The binder covers a stretch of β-sheet, and the loops at its edges, on the bacterial acyl-coenzyme A thioesterase THEM4. This surface mixes hydrophobic side chains with polar and charged ones.

Target sequence: MKMGDKLKDDGYCFVCGKSNPYGLGLEFKQTDHGVTASFCADRRFQGYKGIVHGGIIAALLDEASVKALLLRGIKAVTAEINLRFKNPLSVNEEAIVNADIVQSHGKLHVIRAEIVNSGSKVIAHSMAKLFRYDE

Starting design, a 92-residue minibinder: GRELTEEERAFFEEAFEYLSRKFPDYPDVEARIEVNPSGGGWEVILRFFDGETGKEFSEEIQELMLSLAADFFWEKDNDGFFEFLRRLLEEQ

This is the structural model for those sequences.
């Protein structure tokens, strides 16, 4: 079975799924070299009191990295994501996730992503290795 | 693709040395900059080549070298690789 036959988007992604009422509802826009989305995570997504859970931060970085390729017609899966957490993000604090395609060769795409708050403070950044798959 | 400037080559020197050690058959790994139109914008590609012969590596080897270069800069917490390529894209 080819990867494309197994991987279906049913709208329930908790980052951007339009059918998931418990999700963050991010809408990614294409940029010159990647994607961007604004978001604001409420208390449902907290780890420690008032602080957005690191796993949510990781999911946002991963989803942005995938979307950077997907909005360009490239279907890929994440093989590796490396993250560094720089500063906490408060619950209800407005933030932006950005991902940029750094370099590609063959099926490999290297993506840099980051989350910044409204004051341009870096919350976290990542380097991901995504591999294109055929349907 | 264009040759790296002296400053650019100096920036990548340790990375190229690292790549050369990983590939015993290619002790002199170098790179060129390729700029291509892409979807109404530009694409900047770092293409690795054998410094001894001037021949570019196969796409399979390009994948491996890119993966290792990304690891090298990430391990050093050095955003310079990403910022370098981003700056080149902005200059187009």
């Amino acid at each position: 079975m080819k990867m494309g036959d197994k991987l279906k988007d049913d709208g329930y992604c908790f980052v951007c799924g339009k059918s998931n009422p418990y999700g963050l509802g991010l809408e990614f826009k294409q940029t010159d070299h990647g994607v961007t989305a604004s978001f604001c995570a409420d208390r449902r997504f907290q780890g420690y009191k008032g602080i957005v859970h690191g796993g949510i931060i990781a999911a946002l970085l991963d989803e942005a990295s995938v979307k950077a390729l997907l909005l360009r017609g490239i279907k890929a899966v994440t093989a590796e994501i490396n993250l560094r957490f720089k500063n906490p993000l408060s619950v209800n604090e407005e933030a932006i996730v950005n991902a940029d395609i750094v370099q590609s060769h063959g099926k490999l795409h290297v993506i840099r992503a980051e989350i910044v708050n409204s004051g341009s403070k870096v919350i976290a950044h990542s380097m991901a290795k995504l591999f294109r798959y055929d349907e | 693709g264009r040759e790296l400037t002296e400053e650019e080559r100096a920036f990548f020197e340790e990375a190229f040395e690292y790549l050369s050690r990983k590939f015993p058959d290619y002790p002199d790994v170098e790179a060129r900059i390729e700029v291509n139109p892409s979807g109404g914008g530009w694409e900047v590609i770092l293409r690795f080549f054998d410094g001894e012969t001037g021949k570019e590596f196969s796409e399979e080897i390009q994948e491996l070298m890119l993966s290792l270069a990304a690891d090298f800069f990430w391990e050093k917490d050095n955003d310079g690789f990403f910022e370098f390529l981003r700056r080149l894209l902005e200059e187009q």

The structures and binding effects described here may be plausible, but all are computed and none is measured. Each candidate makes its swaps in the best design so far and is compared with it.

## Candidate 1

Problem: Trp74 in the binder's second helix lies against target Asn82, Leu83, Arg84, His125, Ser126 and Met127. Binder Leu89, in the third helix, touches target His33. What does W74F+L89R do?

Solution: The candidate ranks better, and both swaps are kept. Phe74 retains the backbone hydrogen bond to target Arg84 and all the packing except with His125, while Arg89 still meets His33. A smaller aromatic ring seems sufficient here, though neither swap can be credited alone.

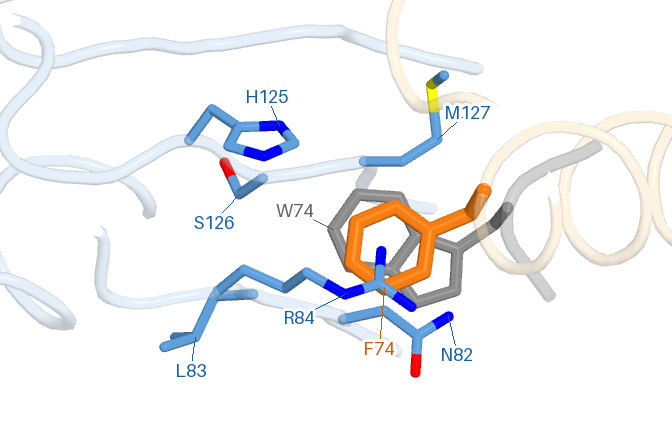
W74F beside target Asn82 to Arg84 and His125 to Met127, with the old side chain gray, the new one orange and target residues blue. These views use one predicted model apiece and draw its polar contacts as dashes; the text goes by what most predictions agree on, which may be fewer bonds.

## Candidate 2

Problem: Ile45, on the binder's second strand, packs against target Gln103, and its loop residue Asp77 has no consistent partner in this model. How does I45V+D77E fare?

Solution: It is a poorer predicted binder. Val45 only grazes Gln103, Glu77 finds no partner, and binder Asp79 trades its salt bridge with target Arg112 for one with target Lys86. Thinner packing from the shorter valine may contribute.

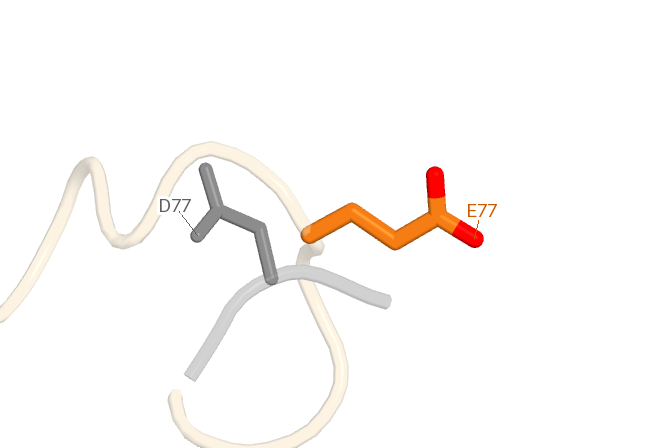
D77E with the old binder overlaid on the new pose and no target residue near enough to draw.

## Candidate 3

Problem: Binder Ala70, in the second helix, rests on target Val110 and Met127. What follows from A70H?

Solution: The ranking hardly moves, so alanine stays. His70 keeps both contacts and hydrogen-bonds to target Gln103, but binder Leu46 loses its backbone bond to that residue and binder Leu66 loses some packing. The gains and losses probably cancel.

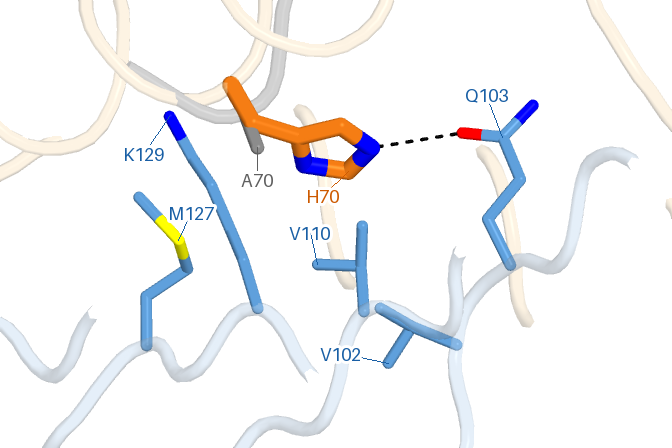
A70H among target Val102, Gln103, Val110, Met127 and Lys129.

## Candidate 4

Problem: Arg47, on the binder's second strand, packs against target His105 and hydrogen-bonds to it. What is the effect of R47H?

Solution: This candidate ranks far worse, and the binder cannot be placed reliably. Histidine is shorter and mostly uncharged, so it may lack the reach or chemistry to engage His105 as arginine does.

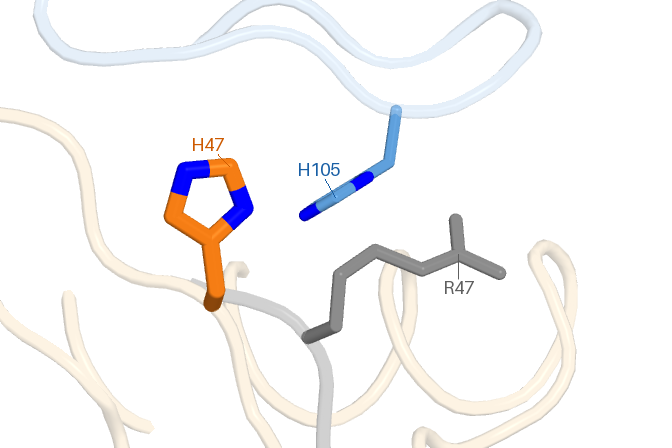
R47H next to target His105.

## Candidate 5

Problem: Binder Leu46 makes a backbone hydrogen bond to target Gln103, and binder Phe74 covers the target patch around Arg84 and Met127. What happens with L46N+F74V?

Solution: The result is a much poorer predicted binder with no dependable pose. Valine covers less surface than an aromatic ring, and asparagine tends to favor strands less than leucine does. Either could be responsible.

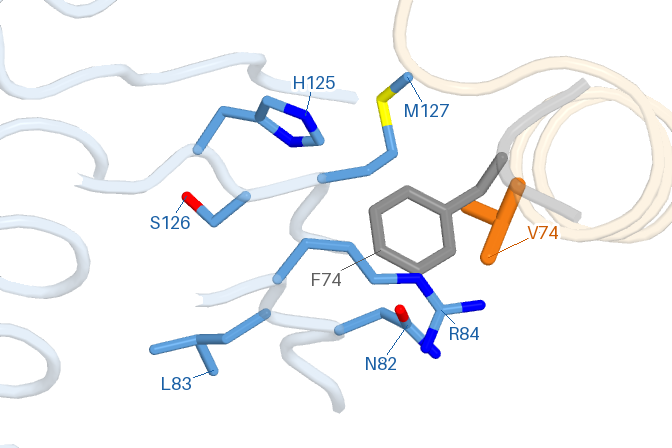
F74V with target Asn82 to Arg84 and His125 to Met127.

## Candidate 6

Problem: In the binder's second helix, Glu63 touches target His105, Gly106 and Leu108 and hydrogen-bonds to the backbone of Lys107. Binder Leu66 packs against target Gln103, Ser104, His105, Leu108 and Val110. Where does E63N+L66E rank?

Solution: It ranks far worse, and its position on the target is uncertain. Glutamate would bring charge against hydrophobic Leu108 and Val110, while asparagine may fall short of the Lys107 backbone.

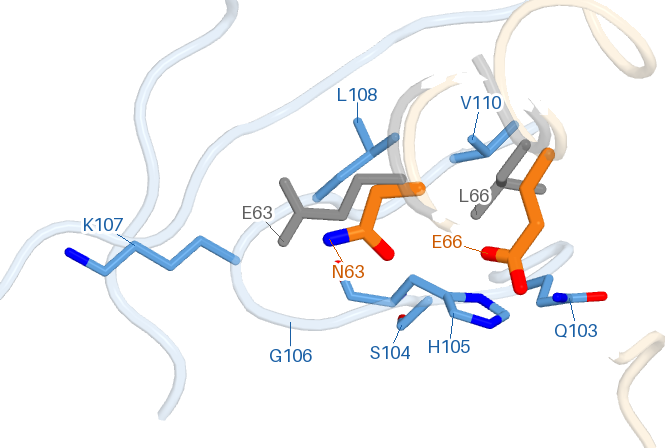
E63N+L66E overlaid on the earlier pose, with target Gln103 to Leu108 and Val110.

## Candidate 7

Problem: Leu85, in the binder's third helix, touches target Val102. What does L85I change?

Solution: The swap gives a better predicted binder and is carried forward. Ile85 reaches both Val102 and Gln103 on the target, and binder Val44 gains a backbone hydrogen bond to Gln103. Isoleucine's different branching may seat the binder more closely along this strand.

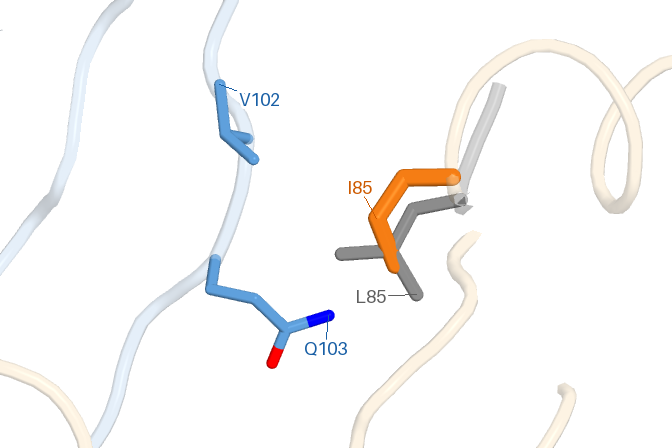
L85I beside target Val102 and Gln103.

## Candidate 8

Problem: Binder Arg47 lies against target His105, and Phe81 in the binder's third helix packs on target Val102 and Gln103. How does R47A+F81K compare?

Solution: It ranks much worse. Ala47 scarcely reaches His105, Lys81 makes no lasting contact, and binder Asp79 loses its salt bridge to target Arg112. Removing packing at two sites probably costs more than the few new contacts elsewhere repay.

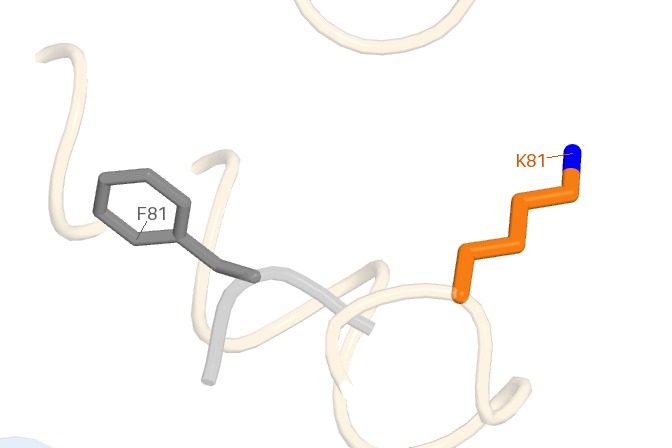
F81K with the old binder overlaid on the new pose and no target residue within drawing range.

## Candidate 9

Problem: Gln62 in the binder's second helix touches target His105. Phe82 in its third helix packs against target Asp100, Val102 and Arg112. What comes of Q62N+F82V?

Solution: A far poorer predicted binder results, with no trustworthy placement. Both side chains shrink and may no longer reach their partners, but their effects cannot be separated.

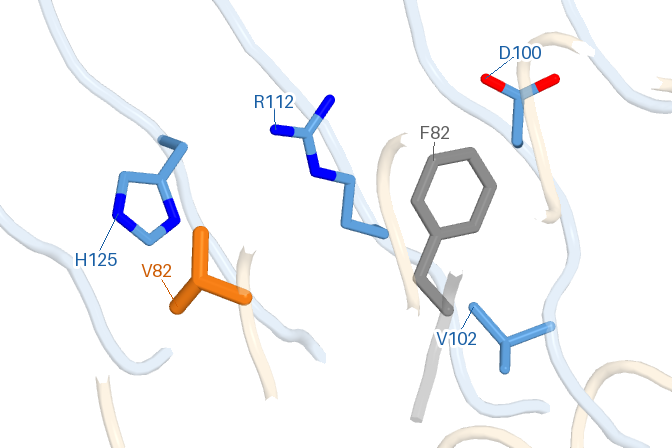
F82V overlaid on the earlier pose, with target Asp100, Val102, Arg112 and His125.

## Candidate 10

Problem: Binder Arg89 touches target His33 and hydrogen-bonds to the backbone of target Ile101. What does R89W do?

Solution: The candidate ranks about the same, and arginine remains. Trp89 gives up the hydrogen bond but packs against target His33 and Asp100, which may be an even exchange.

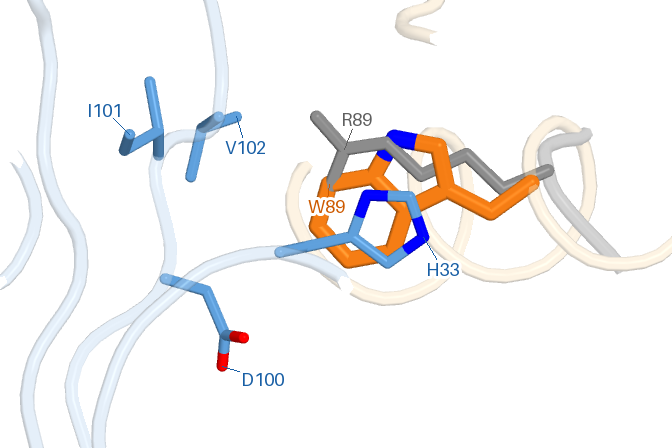
R89W near target His33, Asp100, Ile101 and Val102.

## Candidate 11

Problem: Glu59, in the binder's second helix, touches target His105 and Gly106 and hydrogen-bonds to the Gly106 backbone. Binder Ile85 contacts target Val102 and Gln103. How does E59L+I85V fare?

Solution: It ranks far worse, and no reliable complex emerges. A leucine side chain cannot form that hydrogen bond, and valine offers less packing surface, so either swap might explain the drop.

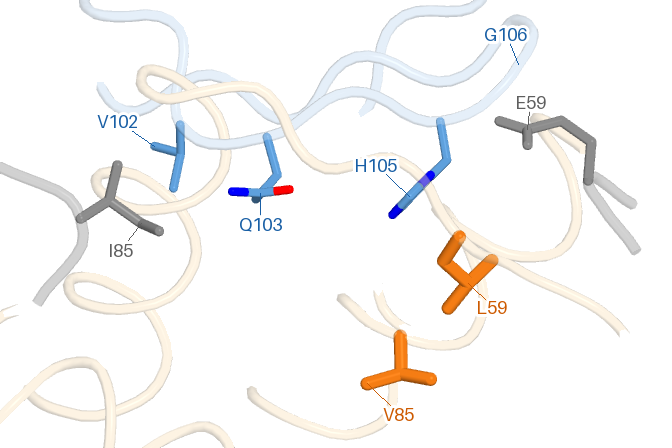
E59L+I85V overlaid on the earlier pose, with target Val102, Gln103, His105 and Gly106.

## Candidate 12

Problem: Binder Gln62 rests against target His105. What is the effect of Q62K?

Solution: This is a much poorer predicted binder. Lys62 still touches His105, but binder Arg47 no longer does, and binder Ile85 leaves target Val102. The added positive charge may displace Arg47, although the contacts do not fully explain so large a loss.

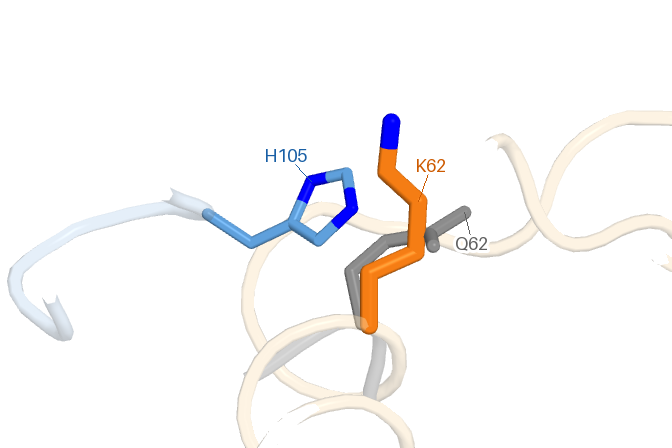
Q62K beside target His105.

## Candidate 13

Problem: Binder Leu66 sits on the target patch that includes Leu108 and Val110, while binder Arg89 contacts target His33 and the Ile101 backbone. What happens with L66D+R89F?

Solution: The pair ranks far worse and leaves the pose unresolved. Since position 89 tolerates aromatic tryptophan, the likelier cause is aspartate's charge on a hydrophobic patch, echoing the candidate with Glu66.

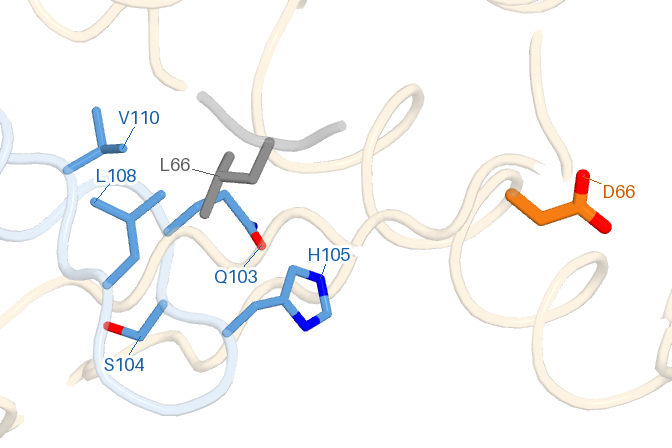
L66D overlaid on the earlier pose, with target Gln103, Ser104, His105, Leu108 and Val110.

## Candidate 14

Problem: Gly41, in a binder loop, has no regular contact with the target. Binder Phe82 packs against target Asp100, Val102 and Arg112. Where does G41I+F82L rank?

Solution: It ranks better and becomes the best design so far. Ile41 meets target His33 and Arg72, and Leu82 keeps all three of phenylalanine's partners. Binder Trp42 also reaches target Ile74, and binder Arg86 forms a salt bridge with target Asp100. The wider interface probably helps, though neither swap is tested alone.

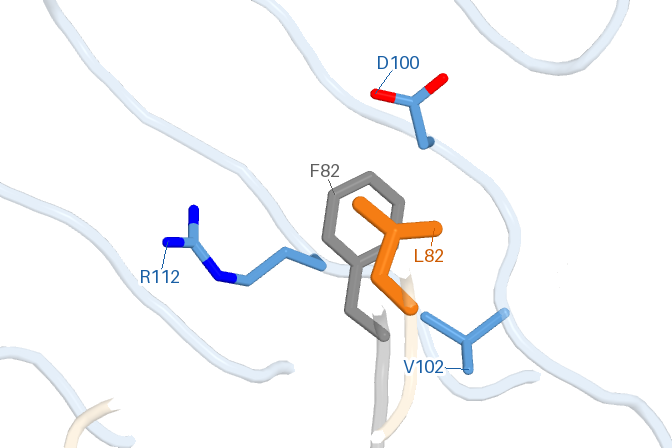
F82L with target Asp100, Val102 and Arg112.

## Candidate 15

Problem: Binder Ile41 touches target His33 and Arg72. Binder Asp77 now forms salt bridges with target Arg84 and Lys86 and a hydrogen bond with His125. What does I41F+D77E do?

Solution: It makes a far poorer predicted binder. Phe41 touches target Asp32 instead, and Glu77 keeps the salt bridges but not the hydrogen bond. Binder Trp42 loses target Ile74, and binder Val44 its bond to target Gln103, suggesting that the bulky ring shifts the loop and adjoining strand.

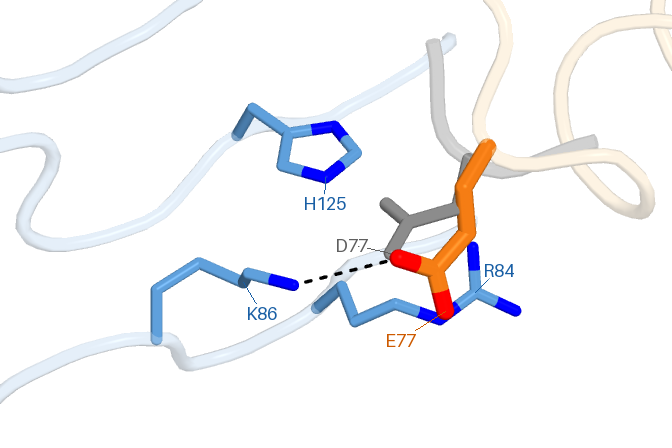
D77E near target Arg84, Lys86 and His125.

## Candidate 16

Problem: Arg86, in the binder's third helix, forms a salt bridge with target Asp100. How does R86K compare?

Solution: The two designs rank about level, and arginine is retained. The binder's new lysine makes the same salt bridge, so either positive side chain appears to serve.

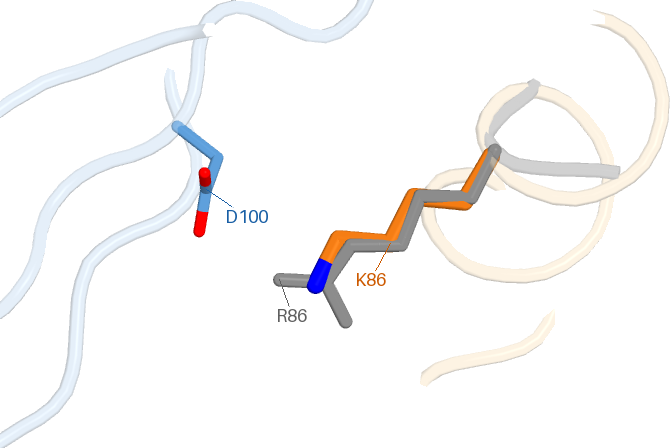
R86K beside target Asp100.

## Candidate 17

Problem: Binder Leu66 spans target Gln103, Ser104, His105, Leu108 and Val110. What follows from L66A?

Solution: The candidate ranks worse. Ala66 touches only His105, and binder Arg47 loses its contact with that residue. With no charge introduced, the decline suggests that leucine's hydrophobic bulk matters in itself.

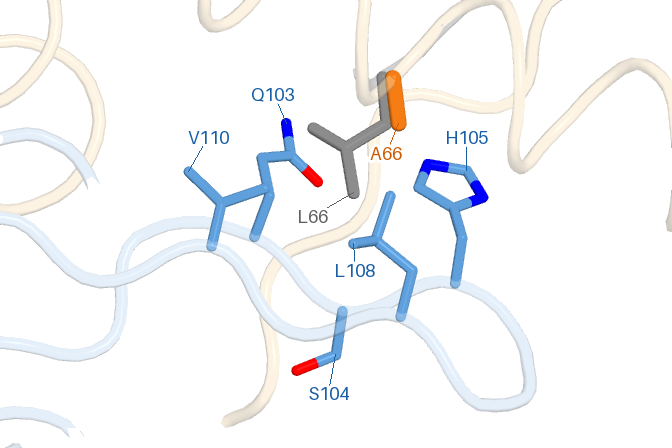
L66A with target Gln103, Ser104, His105, Leu108 and Val110.

## Candidate 18

Problem: Binder Asp77 engages target Arg84, Lys86 and His125, and binder Arg86 pairs with target Asp100. What does D77E+R86K change?

Solution: The ranking is essentially unchanged, and neither swap is kept. Glu77 holds both salt bridges without the His125 hydrogen bond, while the binder's new lysine only brushes Asp100. This tolerance of Glu77 points to Val45 and Phe41 as the likelier causes of the earlier losses involving D77E.

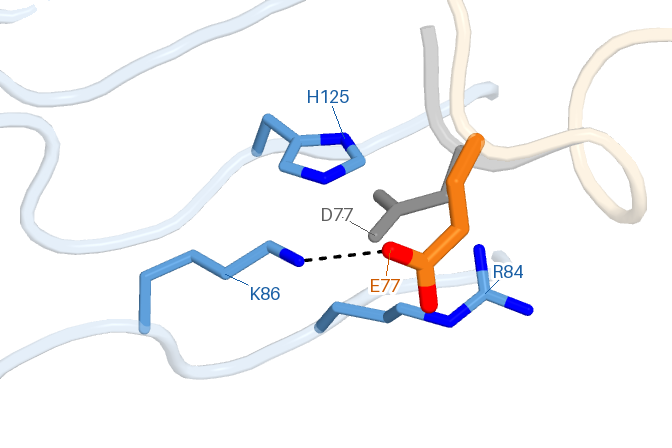
D77E among target Arg84, Lys86 and His125.

## What the target wants

The best design overall is candidate 14, which carries G41I+W74F+F82L+L85I+L89R. It is a far better predicted binder than the starting design, and its interface is modelled with confidence.

Final sequence: GRELTEEERAFFEEAFEYLSRKFPDYPDVEARIEVNPSGGIWEVILRFFDGETGKEFSEEIQELMLSLAADFFFEKDNDGFLEFIRRLREEQ

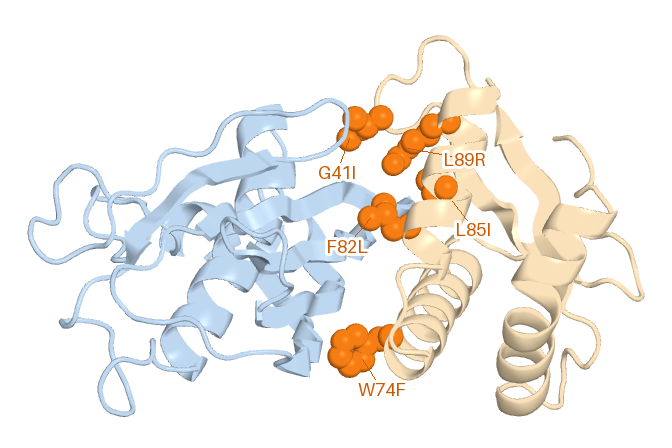
The final complex, with the target pale blue, the binder pale orange and side chains that differ from the start as orange spheres.

The predictions favor a binder that surrounds the target's strand and turn from Val102 to Val110. Backbone hydrogen bonds from binder Val44 and Leu46 line the strand, while binder Arg47, Glu59, Gln62 and Glu63 gather around target His105 and Gly106. Single swaps support keeping arginine at binder position 47, glutamine at 62 and leucine at 66, where it covers target Leu108 and Val110.

Elsewhere, the models favor hydrophobic binder side chains of the proper shape: isoleucine at 41 and 85, an aromatic ring at 74, phenylalanine at 81 and leucine at 82. Only Ile85 is supported by a swap made alone. Acidic binder residues at 71, 77 and 79 pair with basic target residues, and a positive residue at 86 faces target Asp100. Binder positions 70, 77, 86 and 89 allow some variation.

The clearest things to avoid in the binder, as predicted, are His47, Lys62 and Ala66. Evidence from paired swaps also argues against an acid at 66, lysine at 81, phenylalanine at 41, and shrinking positions 74 or 82 to valine.